Q: The target is a putative acyltransferase from the Terrabacteria group, with this sequence: MMIRPARVEDIPKMCNLMFQLTQHEISHRDMENRLNFVNESPFDFLYVCEEKSNIVGVLGFRIRENIEEVSKYGEISVIVVDLENRGKGIGRYLMNYAEQLAKEHGCVGTWLVSGFGREEEAHKFYKQLGYEITGYRFVKRN

The binder is an antibody Fv that starts as: VH: QITLKESGPTLVKPTQTLTLTCTVSGFSLTDYGVNWIRQPPGKALEWLGVIKQKGTKNYNAAFMSRLTITKDNSKNQVVLTMNNMDPVDTATYYCARALGAIALTPIAYWGQGTLVTVSS VL: DIQMTQSPSSLSASVGDRVTITCKASQDINNNLAWYQQKPGKAPKLLIYDASSRYTGVPDRFSGSGYGTDFTFTISSLQPEDIATYFCQQYYNLPLTFGQGTKLEIK

Predicted structure:
């Protein structure tokens, strides 16, 4: 099991995993545009978890500079494990990778947003990894 | 095939600046960082620093004041510059890539190394 | 900085012997530890990573164990080609730091 940067060849499986996560389809072209954005960004990272040449997970990560103090956080912007590969510790493996990435960039911690639709199971997972709920995200759609 | 190769002078006088070039093949510098590591004769390896995929750097604090690492992604080259060389800086210098894309993973791919002697 | 203390500093053993080398970290590093083999005049070769995982192409006789601060590297049956210096490396925090090495010789 190995985590590596996402590549153009991973796009079909990444699209499948995004559908598993969001229940919305994303085209191969739109995913390629996202990969190009990540490749050009100094603050955005996109990784896949590979097992025996199969993509079994995706991790998106962003470095978030704070304005209110001289510090930064690592944001886990996407995390998904293939449904057929759950229960193998892949989620913990991806979380550890993100935390190491945050540490080496001088981040003071790692954070993420977990939606209410993934309720108690997702929150239990993150709490077991040492995460705490510290606030609310307010959203206004256009 | 992943390869790294160090090139540059093998003899440097005290107070001079050392410049070493690492030429890489088999991976992109936009995907993986490159470490510089040295080994004084008969002594333990010393990590000098890393330049990462996005171009950010981490330096060992012990060398930070005189160390610069740069890269040119299109030329597949990473350059180490170390100012004010001293005879204690005599060592074999390696460039190396980690197993993963982050710096906090094991070092899997090593150049052959180049011995740099600092003497008058 | 995390100090890696390795023992013994040197070791003599016979072909076929079981060889054990230890590495102690100055703080908890979870399993973020690698073992390397280095022959004279050559670059290090990665043998073990994540304390116990064998790198690609590494023979079964090489193994590692440990978690936290205390780690063990084992060669189950020493071969003549195993003459080398062996050392550990932590990758839990920067700077990356290495053990002083164990020089392994054949009796």
């Amino acid at each position: 099991m190995m985590i590596r940067p996402a590549r153009v060849e991973d796009i079909p499986k990444m699209c499948n995993l995004m559908f598993q996560l969001t229940q919305h389809e994303i085209s191969h072209r739109d995913m390629e545009n996202r990969l190009n954005f990540v490749n050009e960004s100094p603050f955005d990272f996109l990784y896949v978890c590979e097992e025996k040449s199969n993509i079994v997970g995706v991790l998106g990560f962003r470095i978030r500079e704070n304005i209110e103090e001289v510090s930064k956080y690592g944001e886990i912007s996407v995390i998904v494990v293939d449904l057929e590969n759950r229960g193998k510790g892949i989620g913990r493996y991806l979380m550890n990778y993100a935390e190491q990435l945050a540490k080496e960039h001088g981040c003071v911690g790692t954070w993420l947003v977990s939606g209410f639709g993934r309720e108690e199971e997702a929150h239990k997972f993150y709490k077991q990894l040492g995460y705490e709920i510290t606030g609310y995200r307010f959203v206004k759609r256009n | 095939q992943i390869t790294l190769k160090e090139s540059g002078p093998t003899l440097v006088k005290p107070t001079q600046t050392l410049t070493l070039t690492c030429t890489v093949s088999g991976f992109s510098l936009t995907d993986y960082g490159v470490n510089w590591i040295r080994q004084p004769p008969g002594k333990a390896l010393e990590w000098l620093g890393v330049i990462k995929q996005k171009g950010t750097k981490n330096y060992n604090a012990a060398f930070m004041s005189r160390l610069t690492i740069t890269k040119d992604n299109s030329k597949n080259q990473v350059v180490l510059t170390m100012n004010n060389m001293d005879p204690v800086d005599t060592a074999t210098y390696y460039c190396a890539r980690a197993l993963g894309a982050i710096a906090l993973t094991p070092i899997a791919y090593w150049g052959q190394g180049t011995l740099v002697t600092v003497s008058s | 900085d995390i100090q890696m203390t390795q023992s013994p500093s040197s070791l003599s053993a016979s072909v076929g012997d079981r060889v054990t080398i230890t590495c102690k970290a100055s703080q908890d590093i979870n399993n973020n530890l690698a073992w390397y083999q280095q022959k004279p005049g050559k670059a290090p070769k990665l043998l073990i990573y994540d304390a116990s995982s064998r790198y690609t192409g590494v023979p079964d006789r090489f193994s590692g164990s440990g978690y936290g601060t205390d780690f063990t590297f084992t060669i189950s049956s020493l071969q003549p080609e195993d003459i080398a210096t062996y050392f550990c490396q932590q990758y839990y925090n920067l700077p990356l730091t290495f053990g002083q090495g164990t020089k392994l010789e054949i009796k």

Where do they meet?

A: VH CDR-H3 lies against a target helix bearing Tyr97, Gln100, Leu101, Lys103 and Glu104, and VL CDR-L3 reaches Lys103. Nearby, CDR-H1 covers target Pro5, while CDR-H2 meets Phe45 and the loop around Ser41. All structures and binding outcomes here are computed, not measured. Numbering is sequential along each chain; antibody residues carry VH or VL, and all others belong to the target. The parent is the best design so far.

Q: What does VH L104Y + VL L94R do?

A: VH Leu104 rests against Gln100, Lys103 and Glu104, and its backbone hydrogen-bonds to Glu104, which VL Leu94 only grazes. Predicted affinity falls steeply, and the mutant has no reliable bound model. A bulky tyrosine may not fit against the helix, but the arginine could also be responsible.

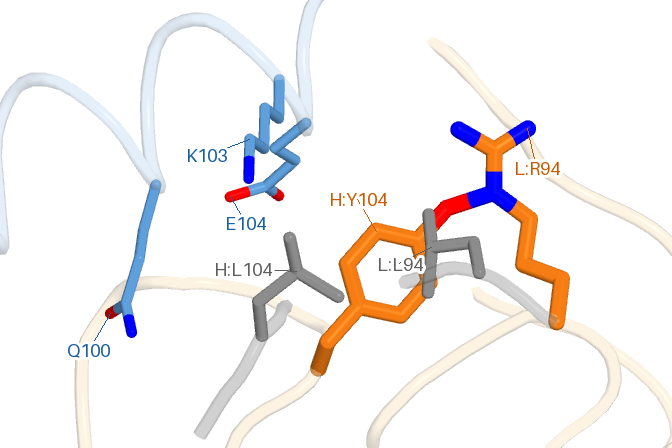
VH L104Y + VL L94R beside target Gln100, Lys103 and Glu104, with old side chains gray, new ones orange and target residues blue. The close-ups each come from a single predicted structure, whose polar contacts are dashed; the discussion ignores those that don't recur across predictions.

Q: What about VH Q53M + VH I102K?

A: VH Gln53 contacts Phe45 and hydrogen-bonds to Tyr47, while VH Ile102 nestles among Tyr97, Gln100, Leu101 and Glu104. The pair is predicted to be very harmful, leaving the antibody's placement uncertain. Burying a lysine charge beside Tyr97 and Leu101 is a plausible cost, though its effect is not isolated.

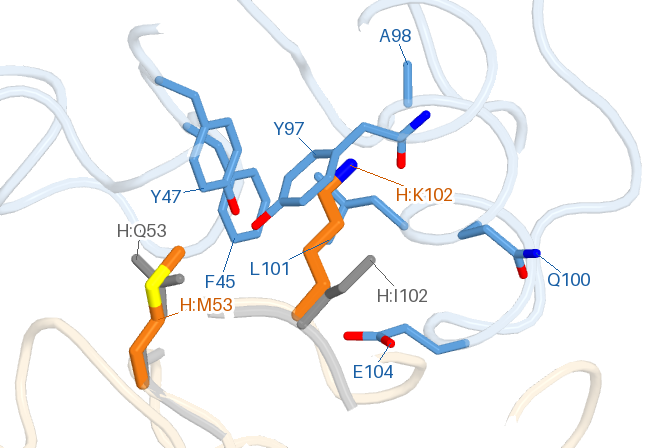
VH Q53M + VH I102K overlaid on the parent's pose, near target Phe45, Tyr47, Tyr97 and Leu101.

Q: And VH N58Y + VH L104A?

A: VH Asn58 hydrogen-bonds to the backbone of Glu104, and VH Leu104 covers Gln100, Lys103 and Glu104. There is a large fall in predicted affinity, with no trustworthy contacts to inspect. Alanine probably gives up packing, and tyrosine may be too long to reproduce the asparagine's bond.

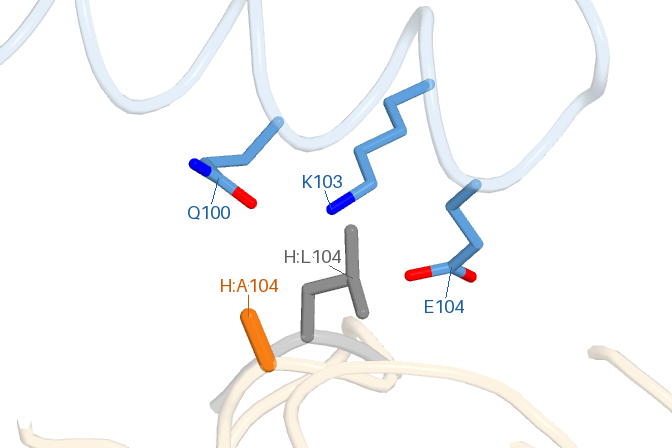
VH L104A with target Gln100, Lys103 and Glu104.

Q: How does VH A101I + VL Y92W fare?

A: VH Ala101 touches Pro5 and bonds through its backbone to Tyr97; the backbone of VL Tyr92 bonds to Lys103. Predicted affinity drops sharply, and no convincing complex emerges. Both edits add bulk, so crowding at either position could disturb these close backbone approaches.

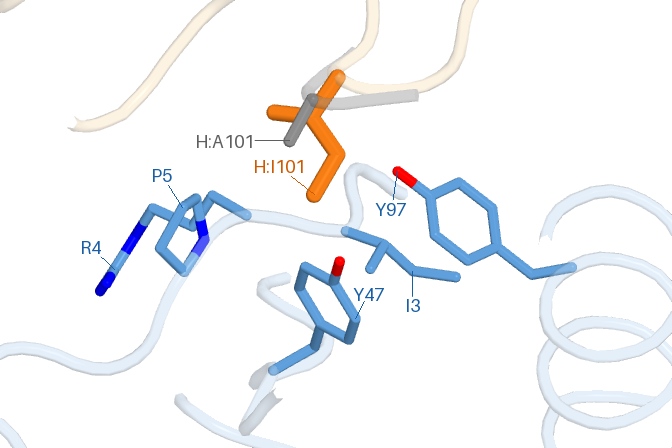
VH A101I among target Ile3, Arg4, Pro5, Tyr47 and Tyr97.

Q: What happens with VH K54N + VL L94I?

A: VH Lys54 hydrogen-bonds to the backbones of Val38, Ser41 and Asp44 and lies along Ser41, Pro42 and Phe45. VL Leu94 just brushes Glu104. These edits are predicted to be strongly harmful, so the starting design remains the parent. The bound arrangement is unresolved, but asparagine seems too short to replace a lysine whose amino group reaches three backbone oxygens.

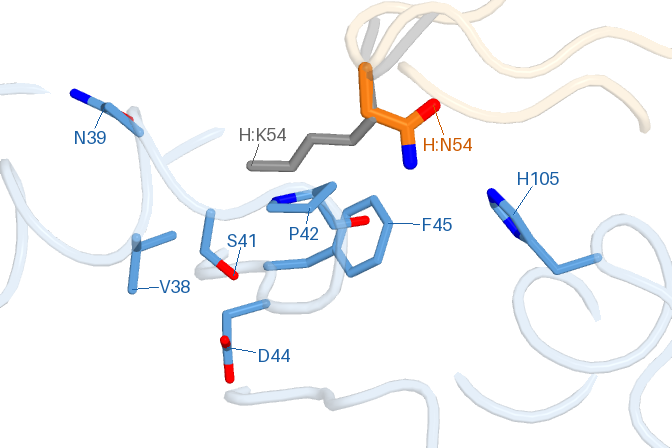
VH K54N overlaid on the parent's pose, with target Val38, Ser41, Pro42, Asp44 and Phe45.

Q: What does VL N32Y do on its own?

A: VL Asn32 scarcely reaches Gln100. Predicted affinity rises, and this mutant becomes the parent. The tyrosine lies against Gln100, and the backbone of VL Tyr91 gains a hydrogen bond to the same residue. The ring likely fills a gap and steadies the glutamine for that bond.

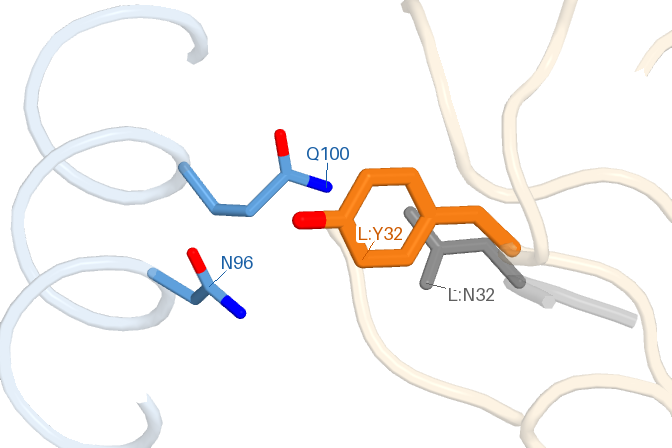
VL N32Y beside target Asn96 and Gln100.

Q: And VL Y32W at the same position?

A: VL Tyr32 sits against Gln100, and replacing it is predicted to be harmful, so it stays. Tryptophan still contacts Gln100, but the VL Tyr91 hydrogen bond disappears, as does the contact between VH Leu104 and Lys103. This suggests a size preference: asparagine falls short, tyrosine fits, and tryptophan displaces its neighbours.

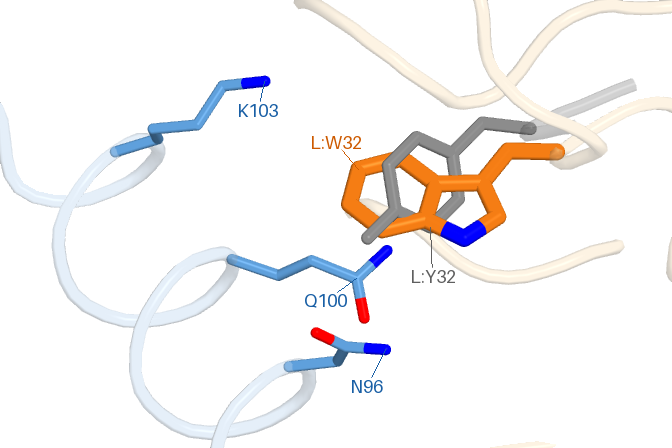
VL Y32W near target Asn96, Gln100 and Lys103.

Q: What comes of VH Q53S + VH L99E + VH G100L + VL L94F?

A: VH Gln53 engages Phe45 and Tyr47, VH Leu99 has no lasting target contact, and VH Gly100 skims Tyr97. In this parent, VL Leu94 rests on Glu104. The combination is predicted to be helpful, and all four edits are carried forward.

VH Leu100 now covers Met2 and Tyr97, VH Glu99 meets Met2, and VL Phe94 keeps the Glu104 contact. In exchange, VH Ser53 loses Tyr47 and only grazes Phe45, VH Asn58 loses its bond to Glu104, and VH Ile102 and VH Leu104 come away from Gln100. New hydrophobic packing by VH Leu100 may outweigh these losses, but no single edit can take the credit.

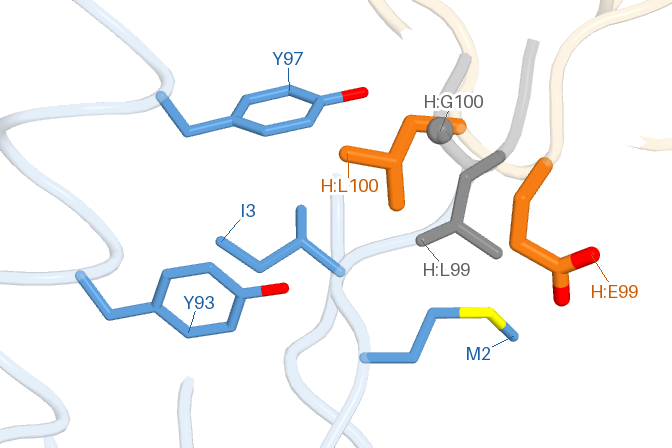
VH L99E + VH G100L with target Met2, Ile3, Tyr93 and Tyr97.

Q: How about VH P106G + VL Y92D?

A: VH Pro106 makes no persistent contact, and VL Tyr92 holds Lys103 through a backbone hydrogen bond. Predicted affinity goes up, giving a new parent. VL Asp92 keeps that bond and adds a salt bridge to Lys103, although VL Asn93 loses its own bond to the lysine. Charge pairing is a likely contributor. VH Gly106 also stays off the target, so contacts cannot reveal its share.

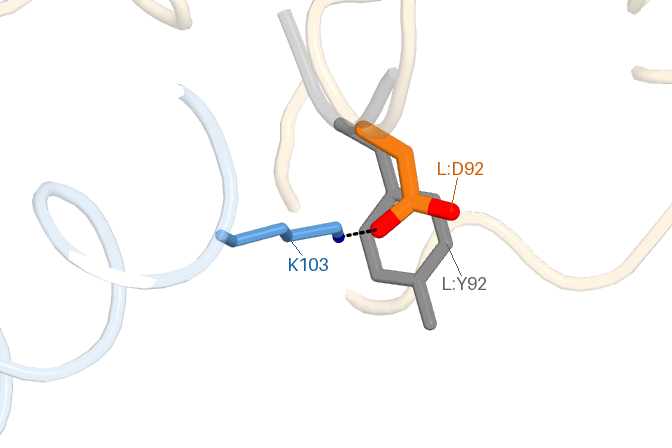
VL Y92D next to target Lys103.

Q: What is the effect of VH A98S?

A: VH Ala98 has no stable contact with the target. Predicted affinity is essentially unchanged, and the parent is kept. Serine makes no stable contact either. Elsewhere, VH Leu100 picks up Met2, a contact that comes and goes between models, and VH Ile102 regains Gln100, while VH Ala101 loses its bond to Tyr97. These shifts may cancel out.

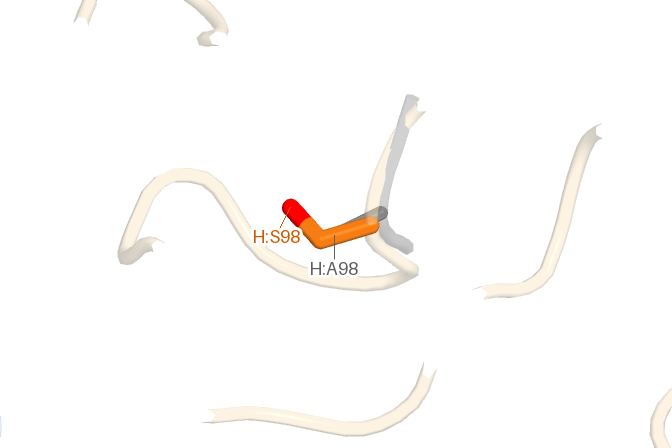
VH A98S, with no target residue near enough to be drawn.

Q: And VH Y32F + VH S53K + VH L100I + VL Y32R?

A: VH Tyr32 lies on Pro5, VH Ser53 brushes Phae45, and VH Leu100 contacts Tyr97. VL Tyr32 both touches Gln100 and hydrogen-bonds to it. Together the edits lower predicted affinity greatly. VH Phe32 nearly loses Pro5, though VH Lys53 settles against Phae45 and VH Ile100 retains Tyr97. VL Arg32 preserves both Gln100 interactions but brings a positive charge close to Lys103. Repulsion there and poorer cover of Pro5 could both contribute.

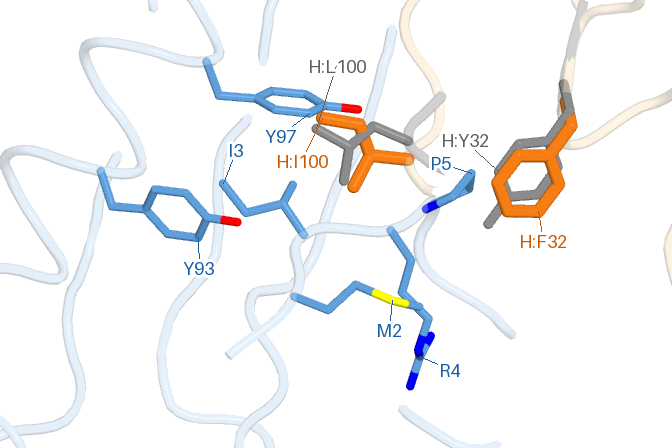
VH Y32F + VH L100I near target Met2, Pro5, Tyr93 and Tyr97.

Q: What if two starting residues return, with VH L100G + VL D92Y?

A: VH Leu100 leans on Tyr97, and VL Asp92 forms both a backbone bond and a salt bridge with Lys103. The reversal is predicted to be very harmful. Glycine only skims Ile3 and Tyr97, and tyrosine keeps just the backbone bond, though VH Ile102 recovers Gln100. The leucine's packing, the salt bridge or both appear to matter, in line with the earlier predicted gains.

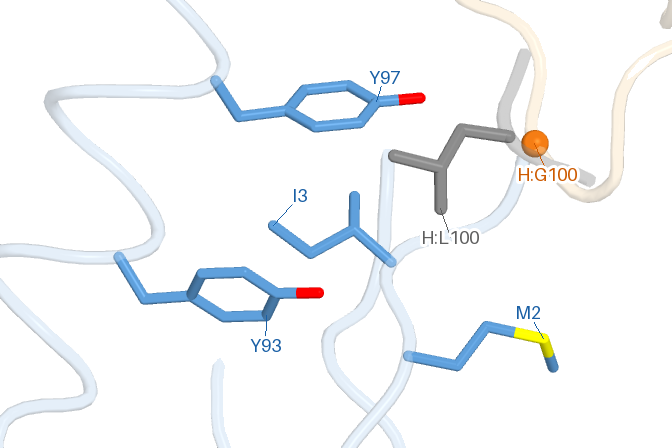
VH L100G beside target Met2, Ile3, Tyr93 and Tyr97.

Q: Where does VH D31I + VH I102K lead?

A: VH Asp31 touches Pro5, and VH Ile102 sits against Tyr97, Leu101 and Glu104. Predicted affinity falls a long way. VH Ile31 still meets Pro5, while VH Lys102 keeps Tyr97 and Leu101 but loses Glu104 despite their opposite charges. VH Tyr32 slips off Pro5 and VH Ala101 loses its Tyr97 bond, although VH Asn58 bonds to Glu104 again. Both mutants containing VH I102K fare badly, suggesting that this spot prefers a nonpolar side chain, but each carries a second edit.

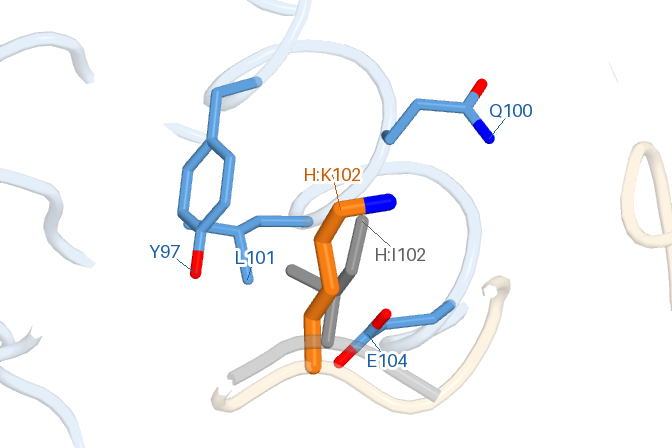
VH I102K among target Tyr97, Gln100, Leu101 and Glu104.

Q: What about VH K52L + VH E99L?

A: VH Lys52 hydrogen-bonds to the backbone of Glu104, and VH Glu99 contacts Met2. The pair is predicted to be helpful and joins the parent. VH Leu52 fits against Glu104 and His105, and VH Leu99 keeps Met2. Around them, VH Thr56 gains His105, VH Leu100 gains Met2 and VH Asn58 bonds to the Glu104 backbone, while VH Ala101 gives up its Tyr97 bond. Leucines may suit both spots because they cover surface without the cost of burying a charge, though their separate effects are unknown.

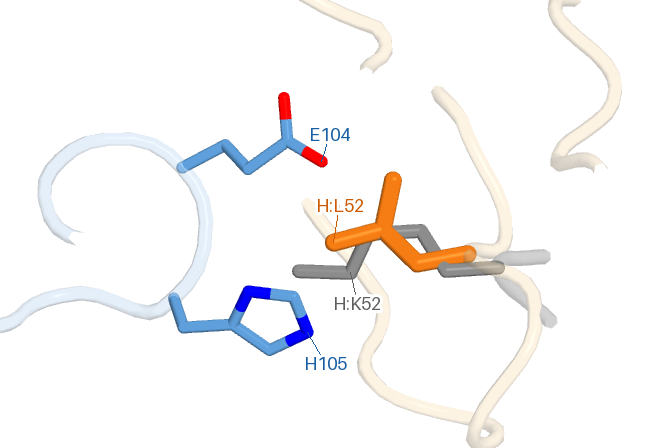
VH K52L with target Glu104 and His105.

Q: How does VH K54T + VH T56Y turn out?

A: VH Lys54 still bonds to the backbones of Val38, Ser41 and Asp44 and runs past Pro42 and Phase45; VH Thr56 touches His105. A steep fall in predicted affinity follows. VH Thr54 contacts Phase45 and hydrogen-bonds to His105, and VH Tyr56 stays on His105. All three of the lysine's backbone bonds are gone, along with the bond from VH Asn58 to Glu104. As with asparagine, a short side chain probably cannot span the distance, though neither replacement is tested alone.

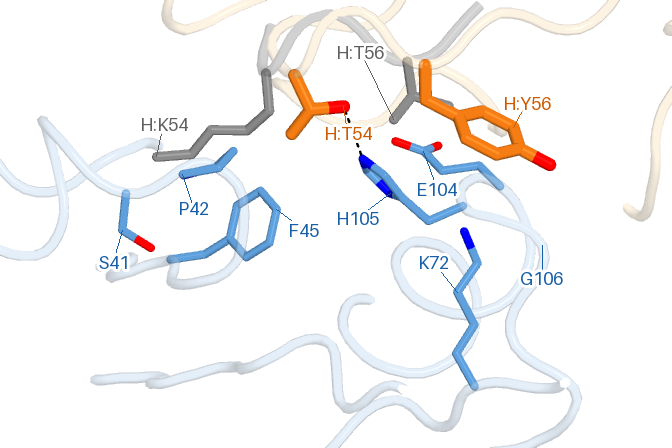
VH K54T + VH T56Y near target Ser41, Pro42, Phe45, Glu104 and His105.

Q: Which design is best overall?

A: It is the parent formed by VH K52L + VH E99L, whose predicted affinity is far above that of the starting design. Its net edits are K52L + Q53S + G100L + P106G in VH and N32Y + Y92D + L94F in VL, since VH Leu99 is restored.

Its sequence is: VH: QITLKESGPTLVKPTQTLTLTCTVSGFSLTDYGVNWIRQPPGKALEWLGVILSKGTKNYNAAFMSRLTITKDNSKNQVVLTMNNMDPVDTATYYCARALLAIALTGIAYWGQGTLVTVSS VL: DIQMTQSPSSLSASVGDRVTITCKASQDINNYLAWYQQKPGKAPKLLIYDASSRYTGVPDRFSGSGYGTDFTFTISSLQPEDIATYFCQQYDNFPLTFGQGTKLEIK

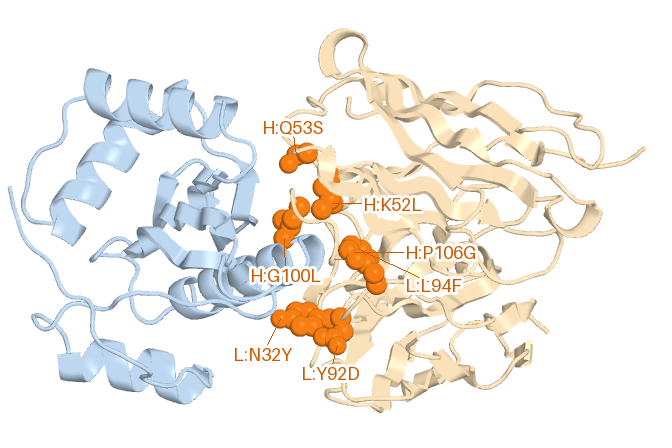
The whole final complex, with the target pale blue, the binder pale orange and side chains that differ from the start as orange spheres.

Q: What does this target want from a binder?

A: The predictions favor a hydrophobic CDR-H3: VH Leu99 and VH Leu100 over the Met2 and Tyr97 patch, a small VH Ala101 at Pro5, and VH Ile102 and VH Leu104 along the helix, with the loop's backbone bonding to Glu104. In CDR-H2, they favor the long, positive VH Lys54 for the backbones of Val38, Ser41 and Asp44, and a nonpolar VH Leu52 beside His105. On the other side, they favor a ring the size of VL Tyr32 at Gln100 and an acid, VL Asp92, facing Lys103.

They argue against shortening VH Lys54, charging VH Ile102, greatly resizing VH Leu104, enlarging VL Tyr32 or placing positive charge near Lys103. The size preference at VL Tyr32 rests on single edits; the other preferences are inferred from combined edits and their modelled contacts.